Mutations in a minibinder against a Sphingomonas phage connector protein

The target was the phage gp6-like head-tail connector protein from Sphingomonas.

Target sequence: MAAGDGTVLTLAAARAHLRVSASTPDEAIADVLLAAEERIESFLGRPLVGDAGWTDADAVPRLVAHCVKLALTDFYVNREAPELTDDQLRPMIGRHMVLSVG

Starting binder sequence: SPAEFAADLEEFEDEEAAREYFRDYAEDFMEDLMADAPEVSPEEREKAYRAQSSITGSIKRALRNKGFSEEEVEELIQDMRDHLRELYEERQ

The two are predicted to dock like this:
């Protein structure tokens, strides 16, 4: 795993998805990518990759990876006021949520 | 600043390039949906498709940041949604 990669998306894939100019610093994109992955982890209530998550990036369901890309765009474009909601995520990846019924 | 961040985005060469990008975006989503399909009921697939079709706000803002007019943005979004619907219907 290279510096700046997320656990699901590489930094290169994130840059390609956002279509940022070549002069945009990697560090700026890497921070947004981590935030996007954390957003999806928070919705699911589980890590994406690791002991409590999927085995590796290839094991992550394709729609979960897609939602990471949605969150990536949302954070990058909407910076201070992200617009992606749990109600929008639920139809796509809600089946993977960890239930926290007390 | 918002203007400075807008300058960080790669501009499309023209409207047709943007249309092709969002056409590819719809195709990528459909590939992801179909890759998950063995574990997703037909009802769940339709809900996922409709949710994706309804998520337009960030795309509209990205397009405005890239310099398209409101009219151009609406056309590009509608073309993407039409293509997404066509792809979805083909896979039923």

All structures and binding effects described here came from computation, not experiment.

The first trial made F5W in the starting binder, and predicted binding was essentially unchanged. In the binder's first helix, F5 had rested against target R79, whereas the larger tryptophan lay on target Y76 and V77. The start remained the parent sequence, meaning the best design so far, on which each trial was built and against which it was judged.

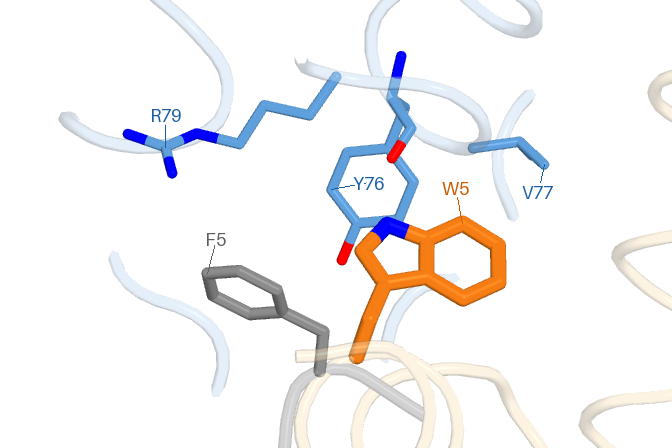
F5W is shown with target Y76, V77 and R79, with the old side chain gray, the new one orange and target residues blue. Dashes in these pictures mark polar contacts in a single prediction; a bond that most other predictions lack is treated as absent in the text.

With F29A+D36L+E39Y, predicted binding was sharply reduced. In the second helix, alanine gave up the contacts of F29 with target L63 and H66. Leucine kept position 36 against the target, but could not replace the aspartate's hydrogen bonds to the backbone of target R62 and L63 or its salt bridge to target R95. The new loop tyrosine met target R62, and the binder shifted. Either loss could have mattered.

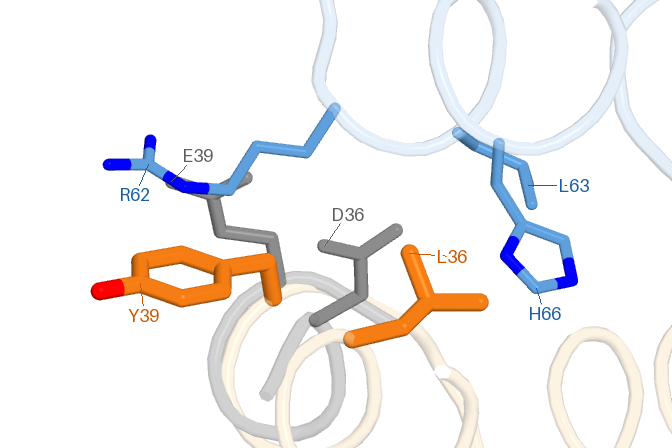
D36L and E39Y appear beside target R62, L63 and H66, with the old binder laid onto the new pose.

Next came D8W+F29Q+N65V, which also greatly reduced predicted binding. D8 had shared a backbone hydrogen bond with target S21, F29 had covered target L63 and H66, and N65 had only grazed target V77. The variant could not be placed reliably, so its contacts were unknown, though losing F29 was again a possible cause.

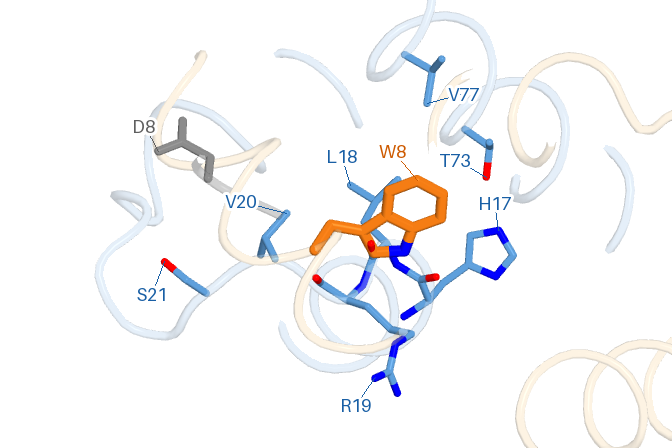
D8W is shown near target H17 through S21, T73 and V77, with the variant laid onto the earlier pose.

L9N left predicted binding about the same. This loop leucine had leaned on target Y76, while asparagine found no lasting partner, suggesting that the contact contributed little.

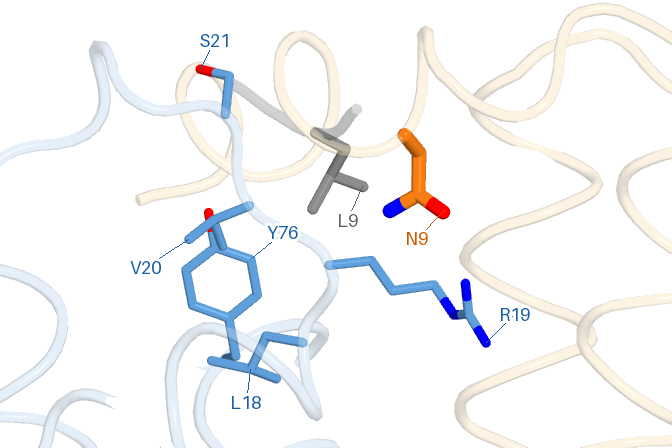
L9N is shown with target L18 through S21 and Y76.

D8T+V40M improved predicted binding and became the parent sequence. Binder positions 8 and 10 lost their backbone hydrogen bonds to target S21 and R19. In the loop after the second helix, however, methionine kept valine's contact with target R95 and also reached target L63. That longer hydrophobic reach was a plausible source of the gain, although V40M was not tested alone.

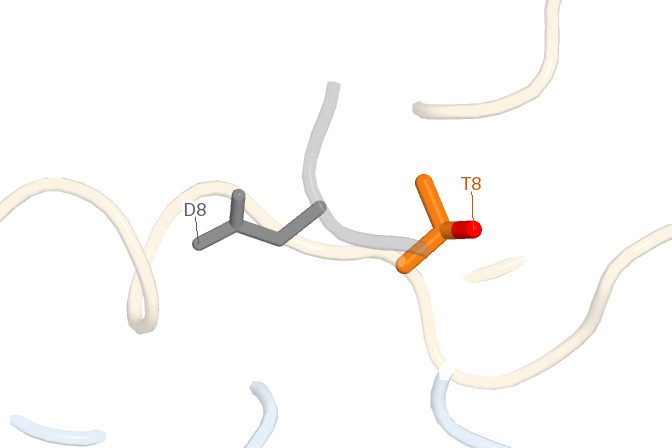
D8T is shown with the old binder laid onto the new pose and no target residue close enough to draw.

Predicted binding was reduced by Y21R+F29M. Arginine hydrogen-bonded to the backbone of target H17, but put a positive charge beside target R19, where the tyrosine had been neutral. Methionine at 29 kept contact with target H66 but not L63, and binder Q52 lost its hydrogen bond to that histidine as binder D32 gained one. Repulsion and poorer packing may both have contributed.

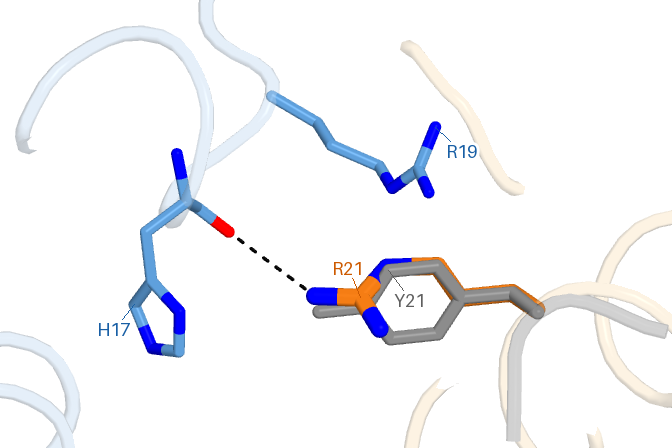
Y21R is shown beside target H17 and R19.

The single mutation A62I improved predicted binding and was carried forward. In the fourth helix, alanine had scarcely reached target V77, whereas isoleucine settled against it, a natural match between branched hydrophobic side chains. Elsewhere, the backbone bonds of binder positions 8 and 10 returned and F29 gained contact with target M92, so part of the benefit may have been indirect.

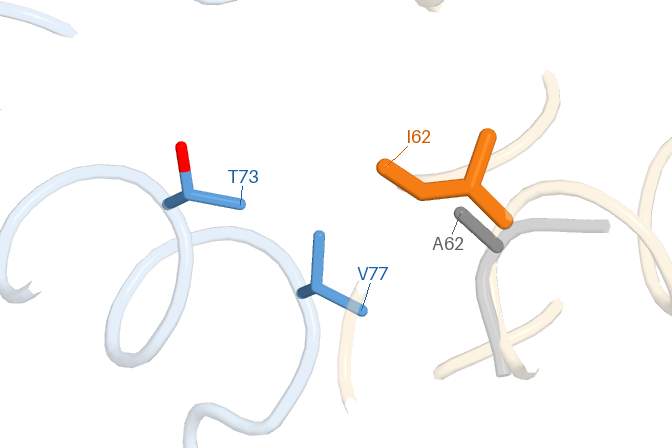
A62I is shown with target T73 and V77.

After L9Q, predicted binding was effectively unchanged. Leucine had touched target V20 in this parent sequence; glutamine instead lay against target Y76 and hydrogen-bonded to the backbone of target L18. Apparently this was an even trade.

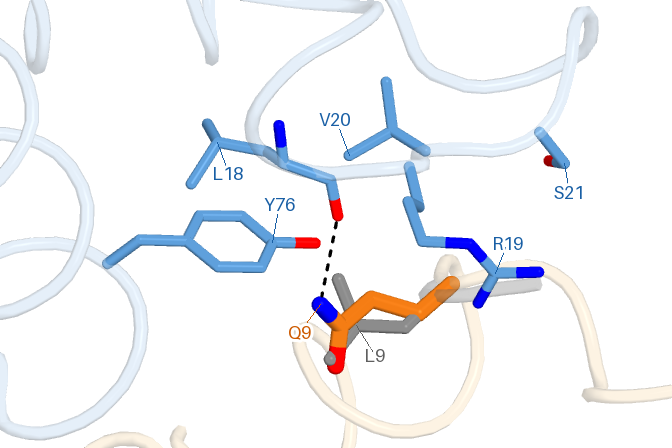
L9Q appears with target L18 through S21 and Y76.

P2S+A7E+T8D made no appreciable difference to predicted binding. Binder positions 2 and 7 had no stable target contact before or after. Aspartate at 8 lost a hydrogen bond to target T24 but preserved those to target S21 and Y76.

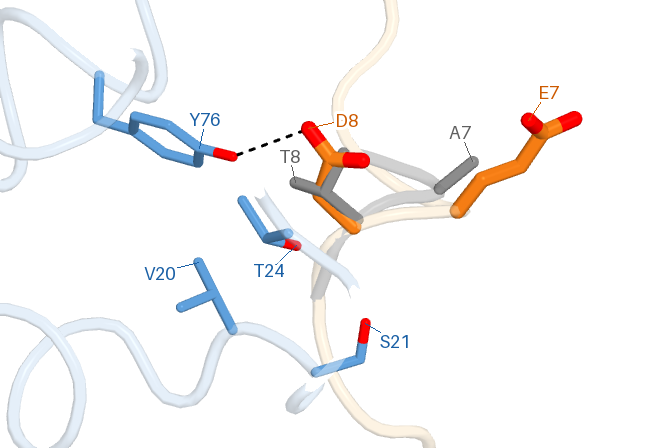
T8D and A7E are shown near target V20, S21, T24 and Y76.

E11W+D32A+Q52H brought a large reduction in predicted binding. Tryptophan added contacts with target L18 and R19, and histidine in the third helix retained glutamine's hydrogen bond to target H66 while reaching target L70. Alanine, however, removed the salt bridge between binder D32 and target R62, and binder S58 lost its hydrogen bond to target N78. The lost charge was one candidate explanation, but the two new rings could not be excluded.

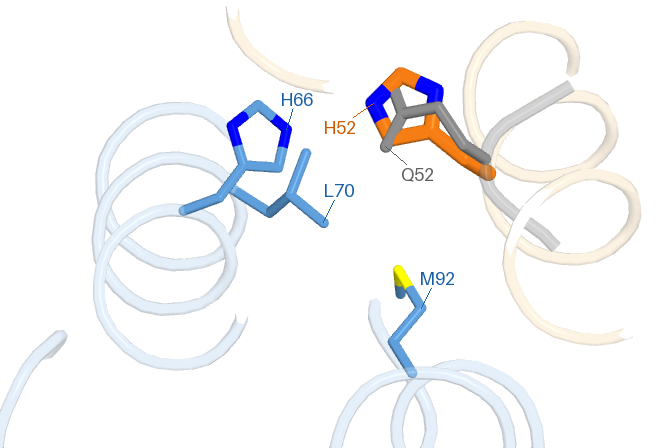
Q52H is shown among target H66, L70 and M92.

Predicted binding was also strongly reduced with D32E+M40A+K47M. The longer glutamate formed its salt bridge with target K69 instead of R62. Alanine at 40 lost target L63 and hardly reached target R95, and binder L33 also came away from that leucine. M47 gained contact with target P91. Thinner packing around target L63 seemed a likely cost, perhaps compounded by the redirected charge.

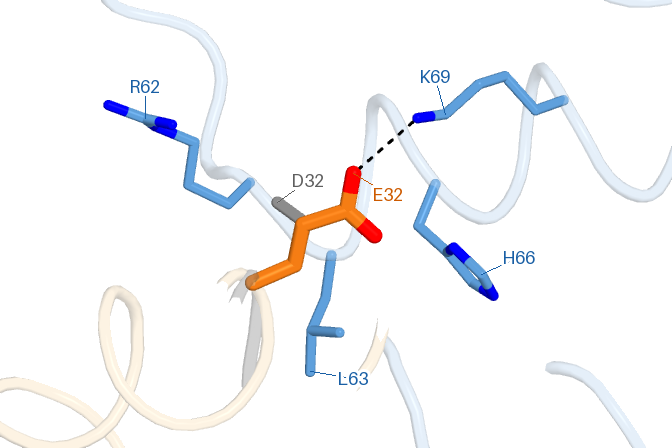
D32E appears with target R62, L63, H66 and K69.

T8M+L9R+E10K left predicted binding roughly unchanged. Methionine lay on target Y76 without threonine's hydrogen bonds, and neither new basic residue held a contact. Even the salt bridge from binder E10 to target R19 disappeared, suggesting that this stretch contributed less than its contacts implied.

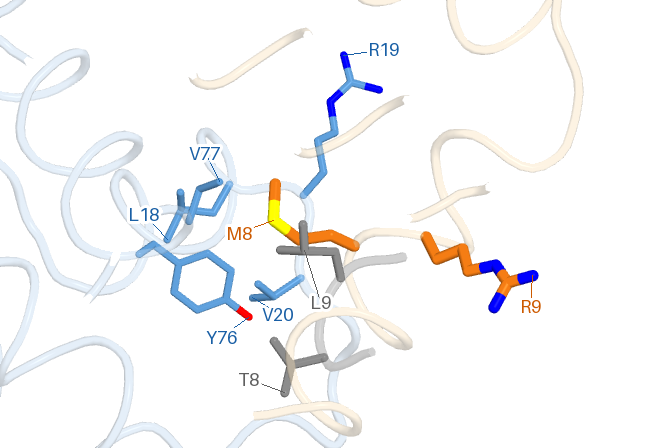
T8M and L9R are shown near target L18 through V20, Y76 and V77, with the old binder laid onto the new pose.

With T8D+L9F+E11G, predicted binding again held steady. Aspartate kept a hydrogen bond to target Y76, and phenylalanine exchanged leucine's contact with target V20 for target L18, Y76 and V77. Glycine, like the glutamate before it, only brushed target R19. Losses elsewhere, including binder F12 against that arginine, may have offset the added packing.

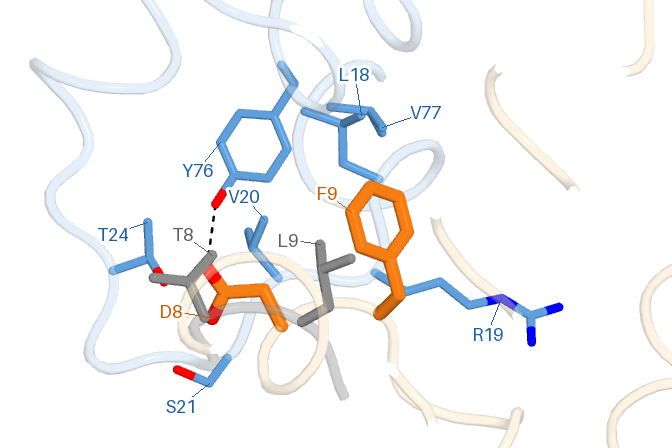
T8D and L9F appear with target L18 through S21, T24, Y76 and V77.

E11G+Y21T+I55Q improved predicted binding, and all three mutations entered the parent sequence. In the loop before the fourth helix, I55 had sat against target L70 and Q88; glutamine gave up the leucine but used its amide to hydrogen-bond to target Q88. Glycine made no stable contact. The smaller threonine stayed against target R19, while binder Y25 took over the bond to the backbone of target H17 and binder D24 formed a salt bridge with target R19. These polar pairings may have helped, but no single mutation could be credited.

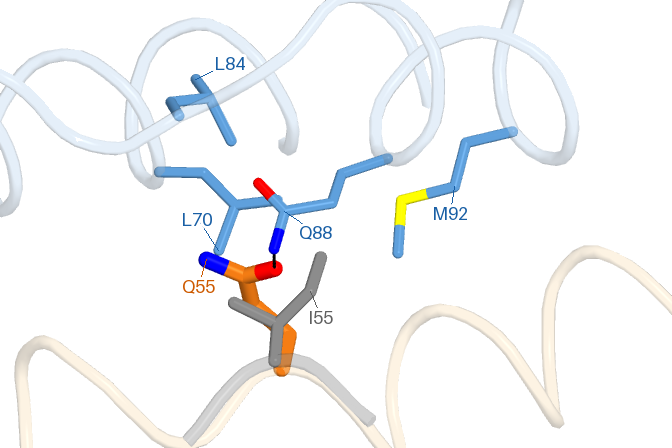
I55Q is shown with target L70, L84, Q88 and M92.

Predicted binding was about the same after E10Q. Glutamine preserved the backbone hydrogen bond with target R19 and the contact with target S21, neither of which required a negative charge.

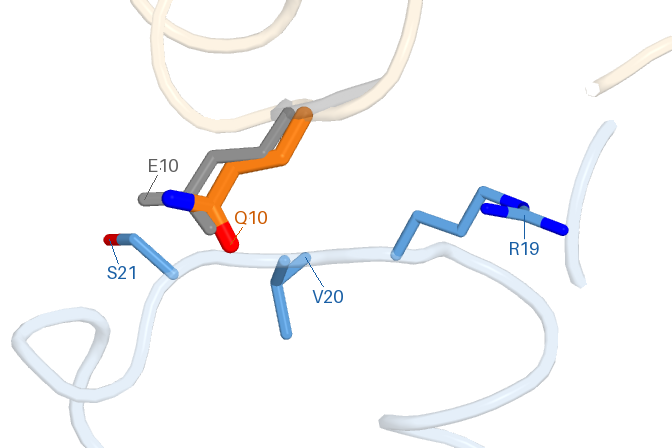
E10Q is shown beside target R19, V20 and S21.

F12D+M40Y+R61L reduced predicted binding. Aspartate lost the loop phenylalanine's contact with target R19. Leucine in the fourth helix still touched target V77, but lacked arginine's hydrogen bond to target N78 and salt bridge to target E83. Tyrosine kept methionine's partners and bonded to the backbone of target M92, while binder Q55 lost its bond to target Q88. The missing polar contacts offered a reasonable explanation, though the mutations were not separated.

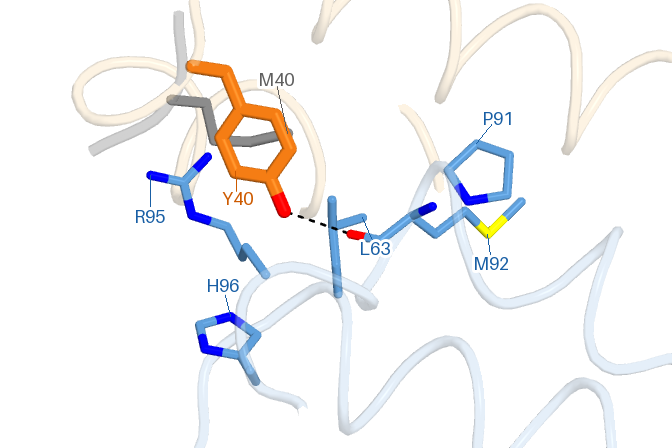
M40Y appears with target L63, P91, M92, R95 and H96.

L9I+Y25I left predicted binding essentially where it was. Isoleucine at 9 kept target Y76 but lost target V20. At 25, it gave up tyrosine's packing and hydrogen bond with target H17. Binder D36 regained a salt bridge to target R95, but the contacts did not clearly explain why the losses cost so little.

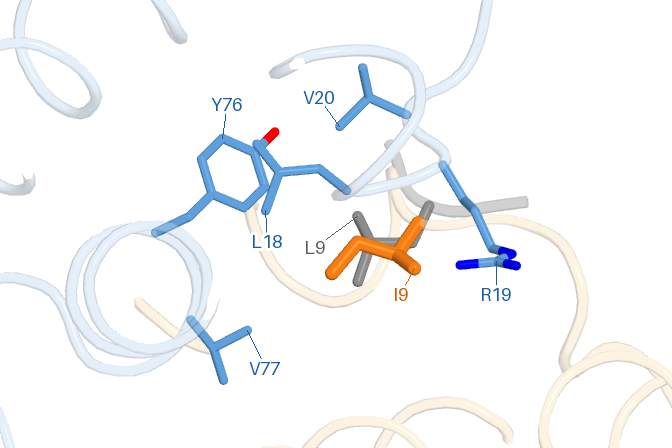
L9I is shown with target L18 through V20, Y76 and V77.

The best design overall therefore carried D8T+E11G+Y21T+V40M+I55Q+A62I, and its predicted binding was greatly improved over the start.

Final binder sequence: SPAEFAATLEGFEDEEAARETFRDYAEDFMEDLMADAPEMSPEEREKAYRAQSSQTGSIKRILRNKGFSEEEVEELIQDMRDHLRELYEERQ

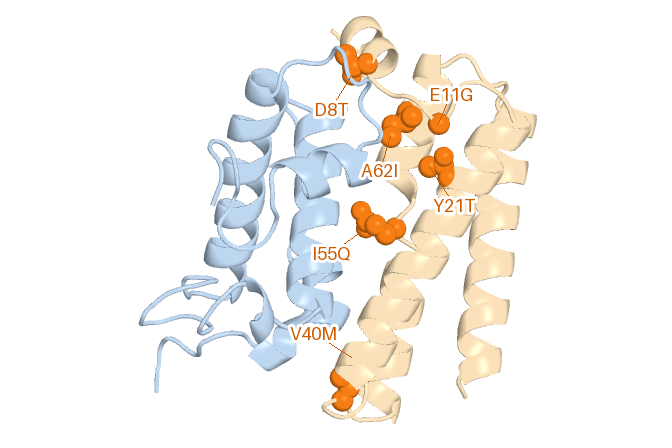
The final complex is shown with the target pale blue, the binder pale orange and side chains that differ from the start as orange spheres.

So what did this target want from a binder? The predictions favored hydrophobic cover over target L63, supplied by binder F29, L33 and M40. Beside these, they favored keeping binder D32 against target R62, and binder D36 bonded to the neighboring target backbone. Isoleucine at binder position 62, against target V77, was the only gain traced to a single mutation. The best design also had a small threonine at 21 and polar partners for polar target residues: binder Q52 for target H66, binder Q55 for target Q88, and binder R61 for target N78 and E83.

The predictions disfavored variants that replaced binder F29, D32, D36 or R61, shortened M40 to alanine, or put arginine at 21 beside target R19, although each warning came from combined mutations. Binder positions 5 and 8 through 10 accepted varied side chains with little effect, and adding contacts there was not enough to improve predicted binding.